The target is a polyketide cyclase from Dietzia.

Target sequence: MHPCEPVGLDYTATARFRFSNSVDIPATPAQLFEIFLDADAWPRWAGVITKVVWTSDPPHGVGTTRTVHMLGGLVGDEEFLAWETGRHMAFRFTACSLRAVRAFAEAYDIEPTDRGCRLTWTLALHGNAPTNLSLTVVRPVMNLLFRRFLRTLAALAAERYAGRAG

Starting minibinder sequence: EEEEEEEEEEEEEEELIEIVLDAVADKIDSDDVKKKIKKKLKKALKKDDADEILKFLRSIFADEEGEGLFLGFKVLIIAKMMQ

This is the structural model for those sequences.
């Protein structure tokens, strides 16, 4: 594990590579946050993730930590920078198994809608020169991939909560 | 169908392979080595074998350079798996 640059909340707006995508979720904001709290749900929708482990004690909030395992043996240690249940959460990597990743952060913004909520998911990162070159090449595919993850998240939410809403 | 999406992914695959070959040319000027590298990367990508790609890139580059070159291929493999 290698330390990452300790970025703040503003990094999700200022990072060299920034991916922001939205989806309508057929679940309430509170229900969507229940999915985010469920460590076993993450691999079901965020297909890069293989395992999530909460590494700090509940209750969760700012300063909460977790470790995320990803395809290709990639591991990230995360620290939450913002936590507003049903509205917003954000975290950064404090360490990464790949030294090539210099900084990474994510933000989740949730707005209620007539049929559930709308999630905006923002990923922000930069790395060493070969990483930044690789990300430049695959940028369009990354947006497409993140939109697919969000559609899978919406389907998962429908599976878990559609009967409770109706 | 998703033909435009697959065509774009093939173009990006070719660009990433060329980035690797250009990086090797700066270090090893051999057409035979370049041909072997291209063949190995294409074979591993056809099998969606991200671990093999990372291992291979680490064997021919410094860890950080190989890791950076790997991340683009990882994105393409994940996108293919999600089809």

Every structure and every effect on binding described here is computed, and none has been measured.

The first design makes the change L54→I in helix 3 of the binder, and it scores far below the starting sequence. L54 only grazes target G72, yet with isoleucine the binder can no longer be placed on the target with confidence. So faint a contact does not explain the drop. One possibility is that isoleucine, which branches at its β carbon, right beside the backbone, fits poorly within the binder's own fold. The starting sequence remains the incumbent, the best design so far and the basis for the next change.

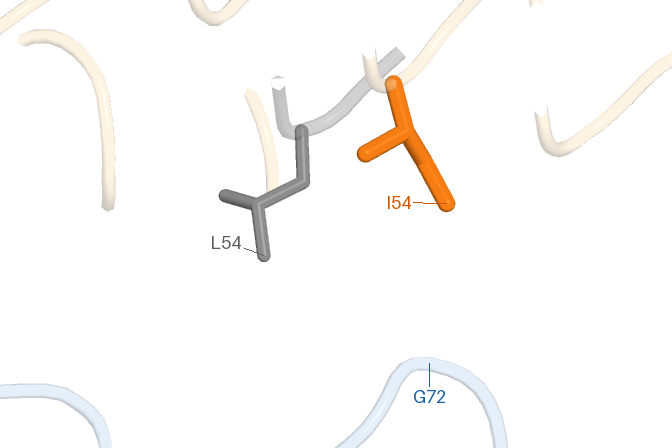
Binder L54→I beside target G72, with the old side chain in gray, the new one in orange and the target in blue. These views use one predicted model apiece and draw its polar contacts as dashes; the text counts only contacts that most of the models share.

With K74→Y in helix 4, the design is expected to be a stronger binder than the incumbent. The lysine hydrogen bonds to the backbone of target L71 and rests against target L74. Tyrosine keeps both interactions and also lies against target V48 and L71. An aromatic ring probably covers this nonpolar patch better than a slender, charged lysine, while the hydroxyl can still satisfy a backbone partner. Elsewhere, binder L54 settles onto target G72, and binder L71 loses touch with target T131. Y74 is carried forward.

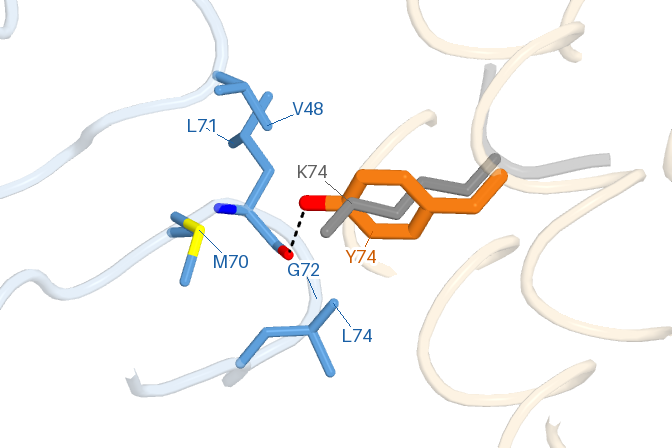
Binder K74→Y among target V48, M70, L71, G72 and L74.

Changing R58→L in helix 3 leaves the design scoring about level with the incumbent. Arginine hydrogen bonds to the backbone of target S97 and leans on target L98, whereas leucine keeps only the nonpolar contact. The hydrogen bond seems to add little, as often happens when water can satisfy the same groups. R58 stays.

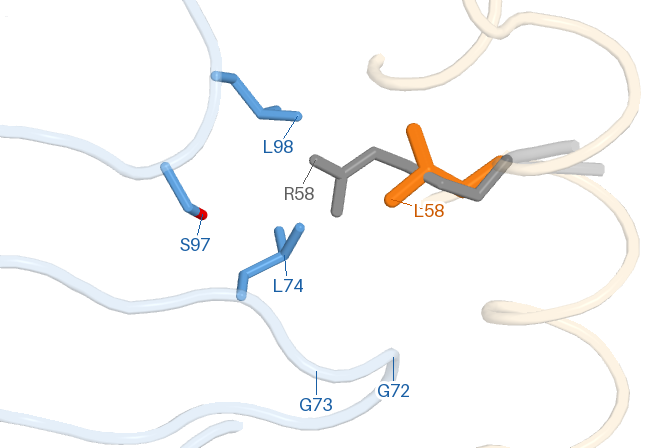
Binder R58→L with target G72, G73, L74, S97 and L98.

The change L76→I, in helix 4, is predicted to neither stabilize nor destabilize the complex appreciably. Leucine touches target V138 and V141, while isoleucine reaches only V138. The swap that is so costly at binder position 54 is tolerated here, so whether a change is conservative depends on its surroundings. The incumbent keeps L76.

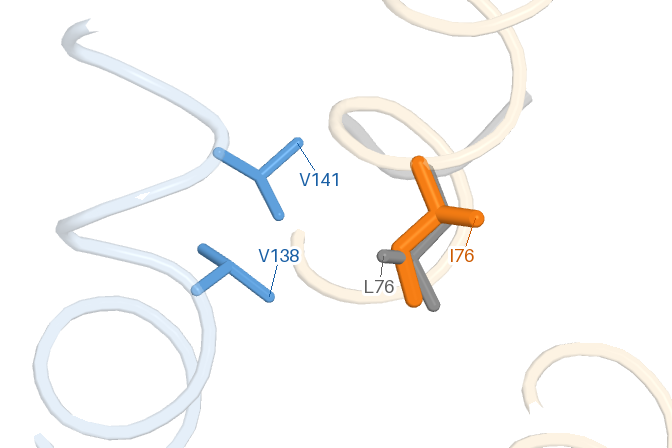
Binder L76→I next to target V138 and V141.

Back in helix 3, L54→A scores about the same as the incumbent. The leucine now sits against target L71 and G72, and alanine only brushes G72. Since most of the side chain can go at no clear cost, the isoleucine result more likely reflects an awkward shape than a need for leucine, although that design also had K74. L54 is retained.

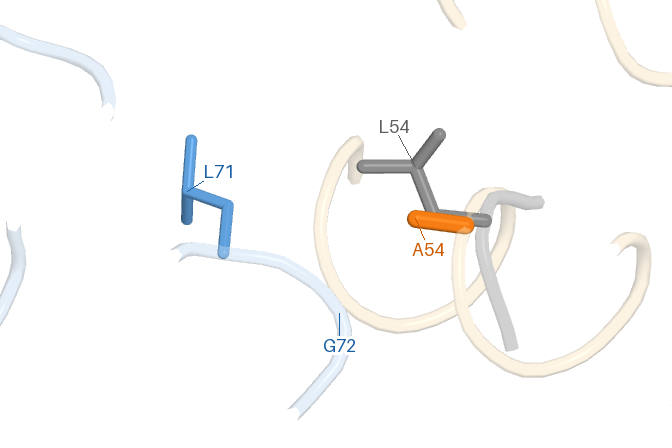
Binder L54→A near target L71 and G72.

In the loop before helix 4, E64→Q makes no clear difference to predicted binding. Glutamate lies against target R99, forms a salt bridge with target R102 and makes a backbone hydrogen bond to target N128. Glutamine, similar in shape but neutral, loses only the salt bridge, which suggests that this charge pair contributes little. The change is not adopted.

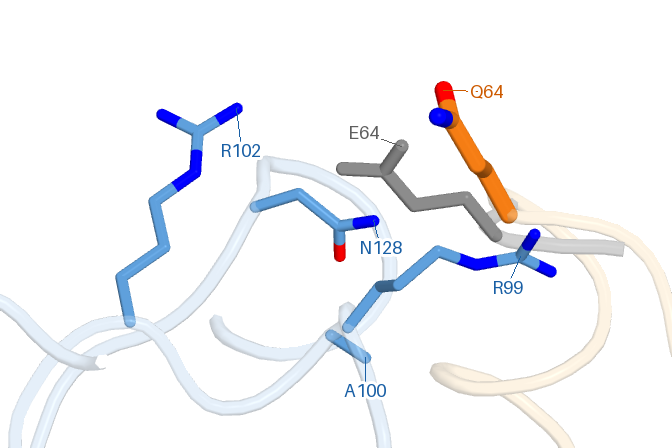
Binder E64→Q with target R99, A100, R102 and N128.

Reversing the charge with E64→R also scores on a par with the incumbent. Arginine gives up the contacts with target R99 and R102, but the backbone hydrogen bond to target N128 survives. Meanwhile binder A62 gains a backbone hydrogen bond to target R99, and binder E67 forms a salt bridge with that same arginine. These neighbors may make up for what is lost. E64 remains in place.

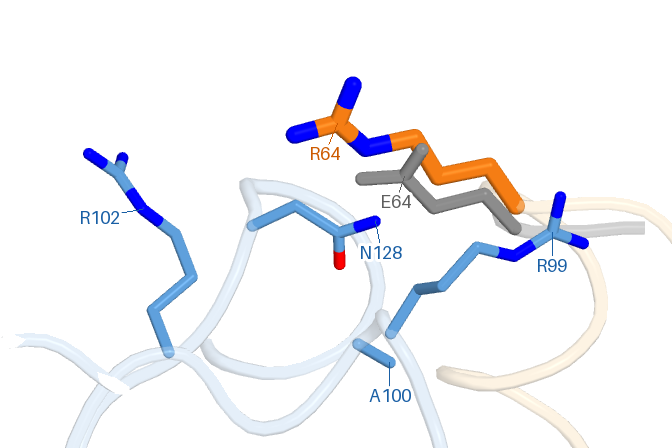
Binder E64→R alongside target R99, A100, R102 and N128.

The next design combines E65→I, V75→S and I78→D in helix 4 with Q83→N at the binder's C terminus. It is expected to be a much weaker binder, and no reliable arrangement of the complex emerges. In the incumbent, E65 touches target P130 and Q83 touches target R148. Binder V75 meets target V138, V141 and M142, and binder I78 meets target V48, L71 and L145. Placing a hydroxyl and a carboxylate against such greasy surfaces would strip them of water without offering good partners. That is a plausible cause, though no single change is isolated, and all are discarded.

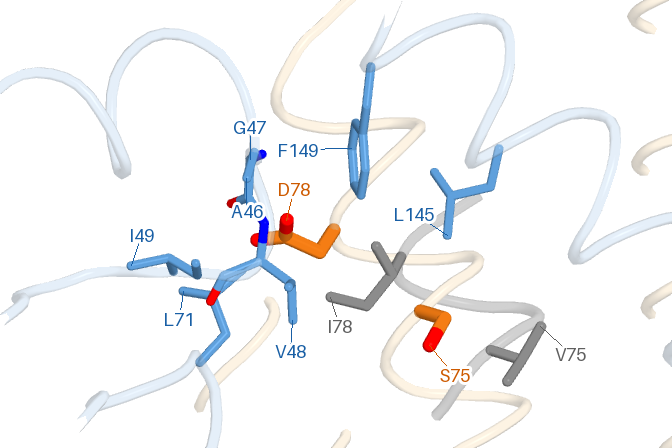
Binder V75→S and I78→D, overlaid on the incumbent's pose, with target residues including V48, L71, L145 and F149.

Together, I17→V in helix 1 and E67→L, L71→F and Y74→L in helix 4 are predicted to destabilize the complex severely. The binder's position becomes uncertain, so only the old contacts offer clues. Binder I17 has no consistent partner on the target, but E67 lies on target L98 and hydrogen bonds to the backbone of target R99 and A100. A leucine side chain can replace neither those bonds nor the one from binder Y74. Phenylalanine may also crowd the spot where binder L71 meets target L98. Any of these could contribute, and the incumbent stands.

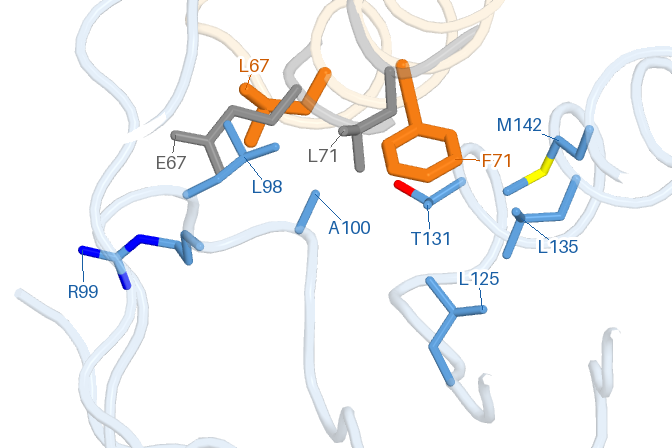
Binder E67→L and L71→F with nearby target residues, including L98, R99, A100 and T131.

A design carrying E64→Y in the loop and G68→N, Y74→V and A79→Y in helix 4 scores far below the incumbent. It has no dependable bound structure. In the incumbent, G68 makes a backbone hydrogen bond to target S134, and A79 lightly touches target V141 and L145. Larger side chains at these sites might hold helix 4 away from the target, while valine at binder position 74 lacks both the ring and the hydroxyl. The effects cannot be separated, and none of the changes is kept.

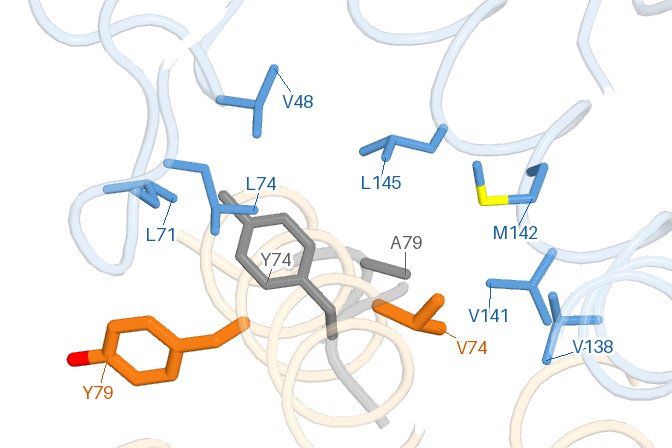
Binder Y74→V and A79→Y facing target V48, L71, L74, V138, V141, M142 and L145.

Combining R58→I in helix 3, E64→D in the loop, and G68→H and L71→M in helix 4 is expected to give a far weaker binder. Again the prediction settles on no trustworthy placement. Binder positions 58 and 64 have accepted other residues, so suspicion falls more on the bulky histidine replacing G68 near target S134, or on the methionine replacing binder L71 against target L98. Both designs that replace G68 fare badly, but each carries other changes, so a need for glycine is only an inference. The incumbent is unchanged.

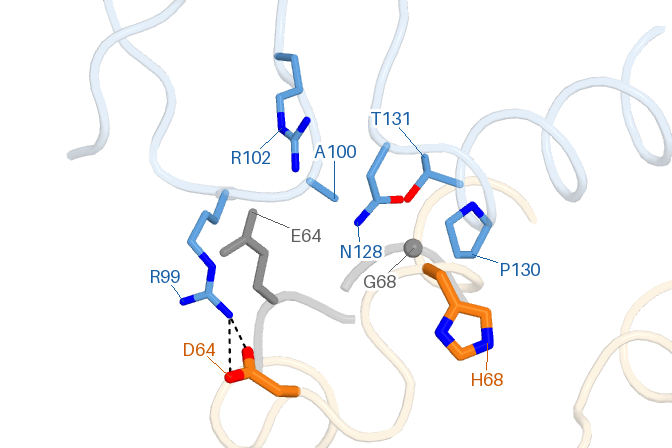
Binder G68→H and E64→D with target R99, A100, R102, N128, P130 and T131.

On its own, R58→Q in helix 3 scores roughly even with the incumbent. Glutamine gives up the arginine's contacts with target S97 and L98 and hydrogen bonds to the backbone of target G72 instead. This position appears able to reach either of these target loops, with no clear preference among arginine, leucine and glutamine. R58 is kept.

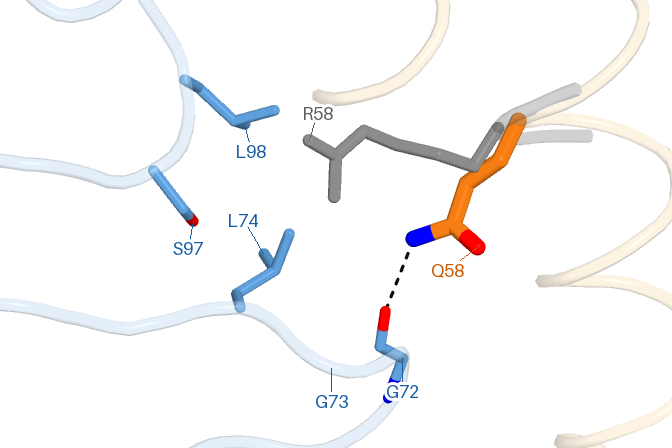
Binder R58→Q near target G72, G73, L74, S97 and L98.

The change V75→P in helix 4 is predicted to stabilize the complex. Valine contacts target V138, V141 and M142, and proline keeps V138 and M142. Binder L71 regains target T131, while binder M82 leaves target G47 and L145. These contacts alone do not account for the gain. Proline lacks a backbone NH and often bends a helix, so it may seat helix 4 a little differently while still offering a nonpolar ring to the target. The design with P75 becomes the incumbent.

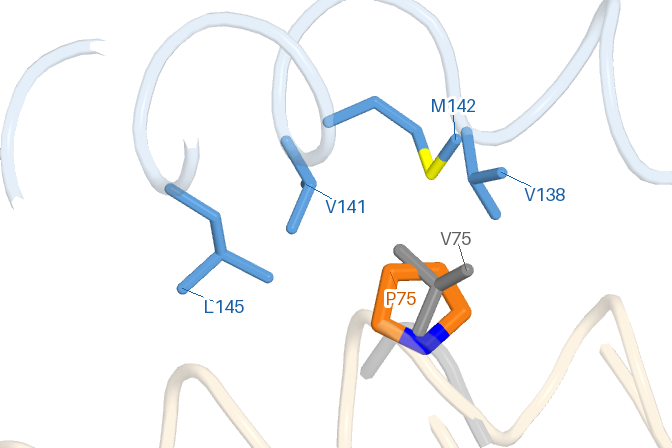
Binder V75→P beside target V138, V141, M142 and L145.

With L16→I, V24→L and K27→M in helix 1 and E67→Q in helix 4, the next design scores far above the incumbent. None of the replaced helix 1 residues holds a steady contact in the incumbent. Now M27 rests on target L133, I16 skims target P140 and V141, and L24 skims target S134, V137 and V138. Unchanged residues join in, with binder E13 reaching target L144 and binder V20 meeting target V137 and V138.

Binder Q67 preserves the glutamate's contact with target L98 and its hydrogen bonds to the backbone of target R99 and A100, and it also presses against A100. The gain may come from helix 1 covering more nonpolar surface, from a neutral amide being easier to bury than a carboxylate, or from both. The credit belongs to the set, and all four changes are carried forward.

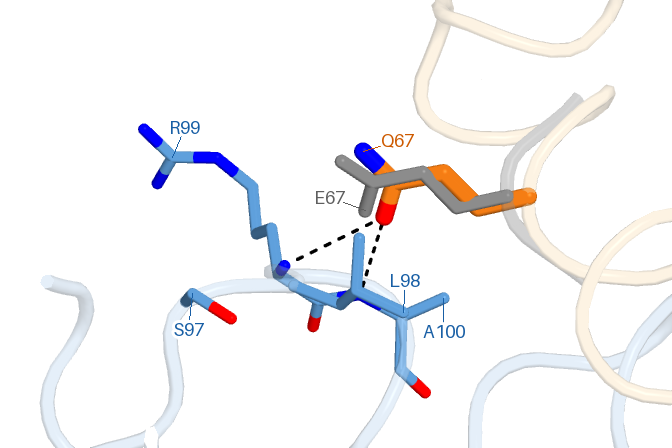
Binder E67→Q with target S97, L98, R99 and A100.

Near the end of helix 4, I78→T leaves expected binding strength about where it is. Isoleucine contacts target V48, L145 and F149, and threonine loses only F149. Threonine is also β-branched and keeps a methyl group, which may be enough for this patch. Mild polarity is thus tolerated, although that says little about the charged aspartate tried earlier. I78 stays.

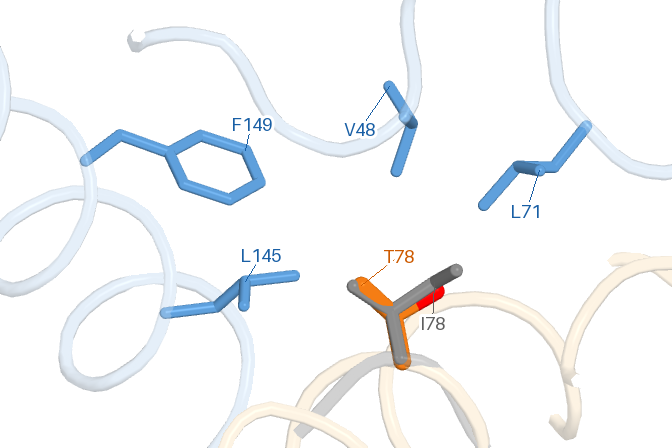
Binder I78→T among target V48, L71, L145 and F149.

Another design brings together I17→D in helix 1, K55→Y in helix 3, and E65→R and G72→Y in helix 4, and it is predicted to destabilize the complex greatly. Binder I17 now lies on target L144, a contact that aspartate does not maintain. Where E65 rests on target P130, arginine only brushes P130 and N128. Binder Y55 extends the lysine's contact with target G72 to G73, and binder Y72 sits on target V137 and V138, where glycine scarcely reaches S134 and V138.

Binder I78 and A79 also pick up target L71 and L145, respectively, but E13 loses target L144 and V20 loses target V137 and V138. Helix 1 seems to be displaced, perhaps by the new charge at position 17 or by Y72 taking the surface that V20 occupies. New contacts evidently need not make a better design, and these changes are dropped.

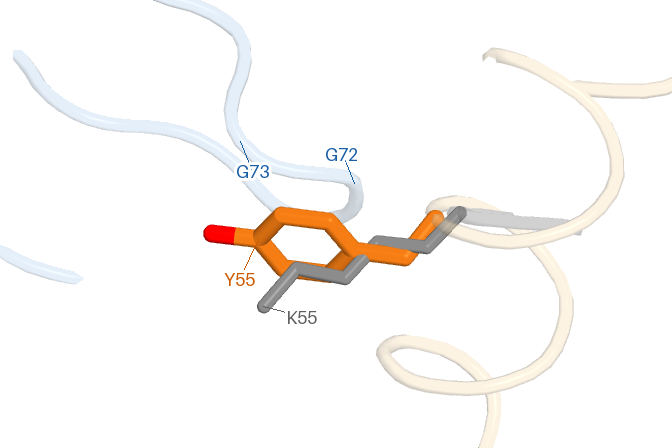
Binder K55→Y next to target G72 and G73.

The best design overall carries L16→I, V24→L, K27→M, E67→Q, K74→Y and V75→P. It scores far above the starting sequence, and its interface is predicted with confidence.

Final sequence: EEEEEEEEEEEEEEEIIEIVLDALADMIDSDDVKKKIKKKLKKALKKDDADEILKFLRSIFADEEGQGLFLGFYPLIIAKMMQ

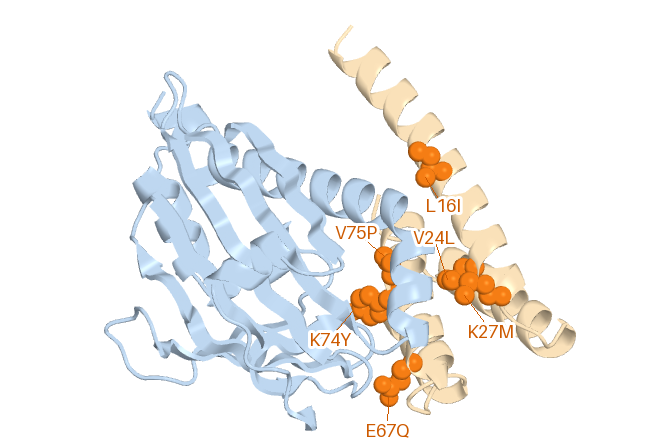
The whole final complex, with the target in pale blue, the binder in pale orange and the side chains that differ from the start as orange spheres.

Against this target, the predictions favor broad nonpolar coverage, supported by hydrogen bonds to the target's backbone. Binder helix 4 carries much of the interface. Position 74 does better with tyrosine, which covers target V48, L71 and L74 while keeping a hydrogen bond, and position 75 does better with proline, which sits against target V138 and M142. These are the gains shown by single changes. Nonpolar side chains at binder positions 70, 71, 76 and 78 fill out this face, and glutamine at 67 suits the backbone of target R99 and A100. On helix 1, the favored design lays nonpolar I17, V20 and M27 along target L144, V141, V138, V137 and L133, though M27 and Q67 are supported only as a group with I16 and L24.

The predictions are permissive at binder positions 58 and 64, where a particular hydrogen bond or salt bridge appears dispensable, and they accept alanine at 54, isoleucine at 76 and threonine at 78. They strongly disfavor isoleucine at 54. With less certainty, because the changes come in groups, they also argue against aspartate at 17 or 78, serine at 75, larger side chains at 68, 72 or 79, and the loss of hydrogen bonding groups at 67 and 74.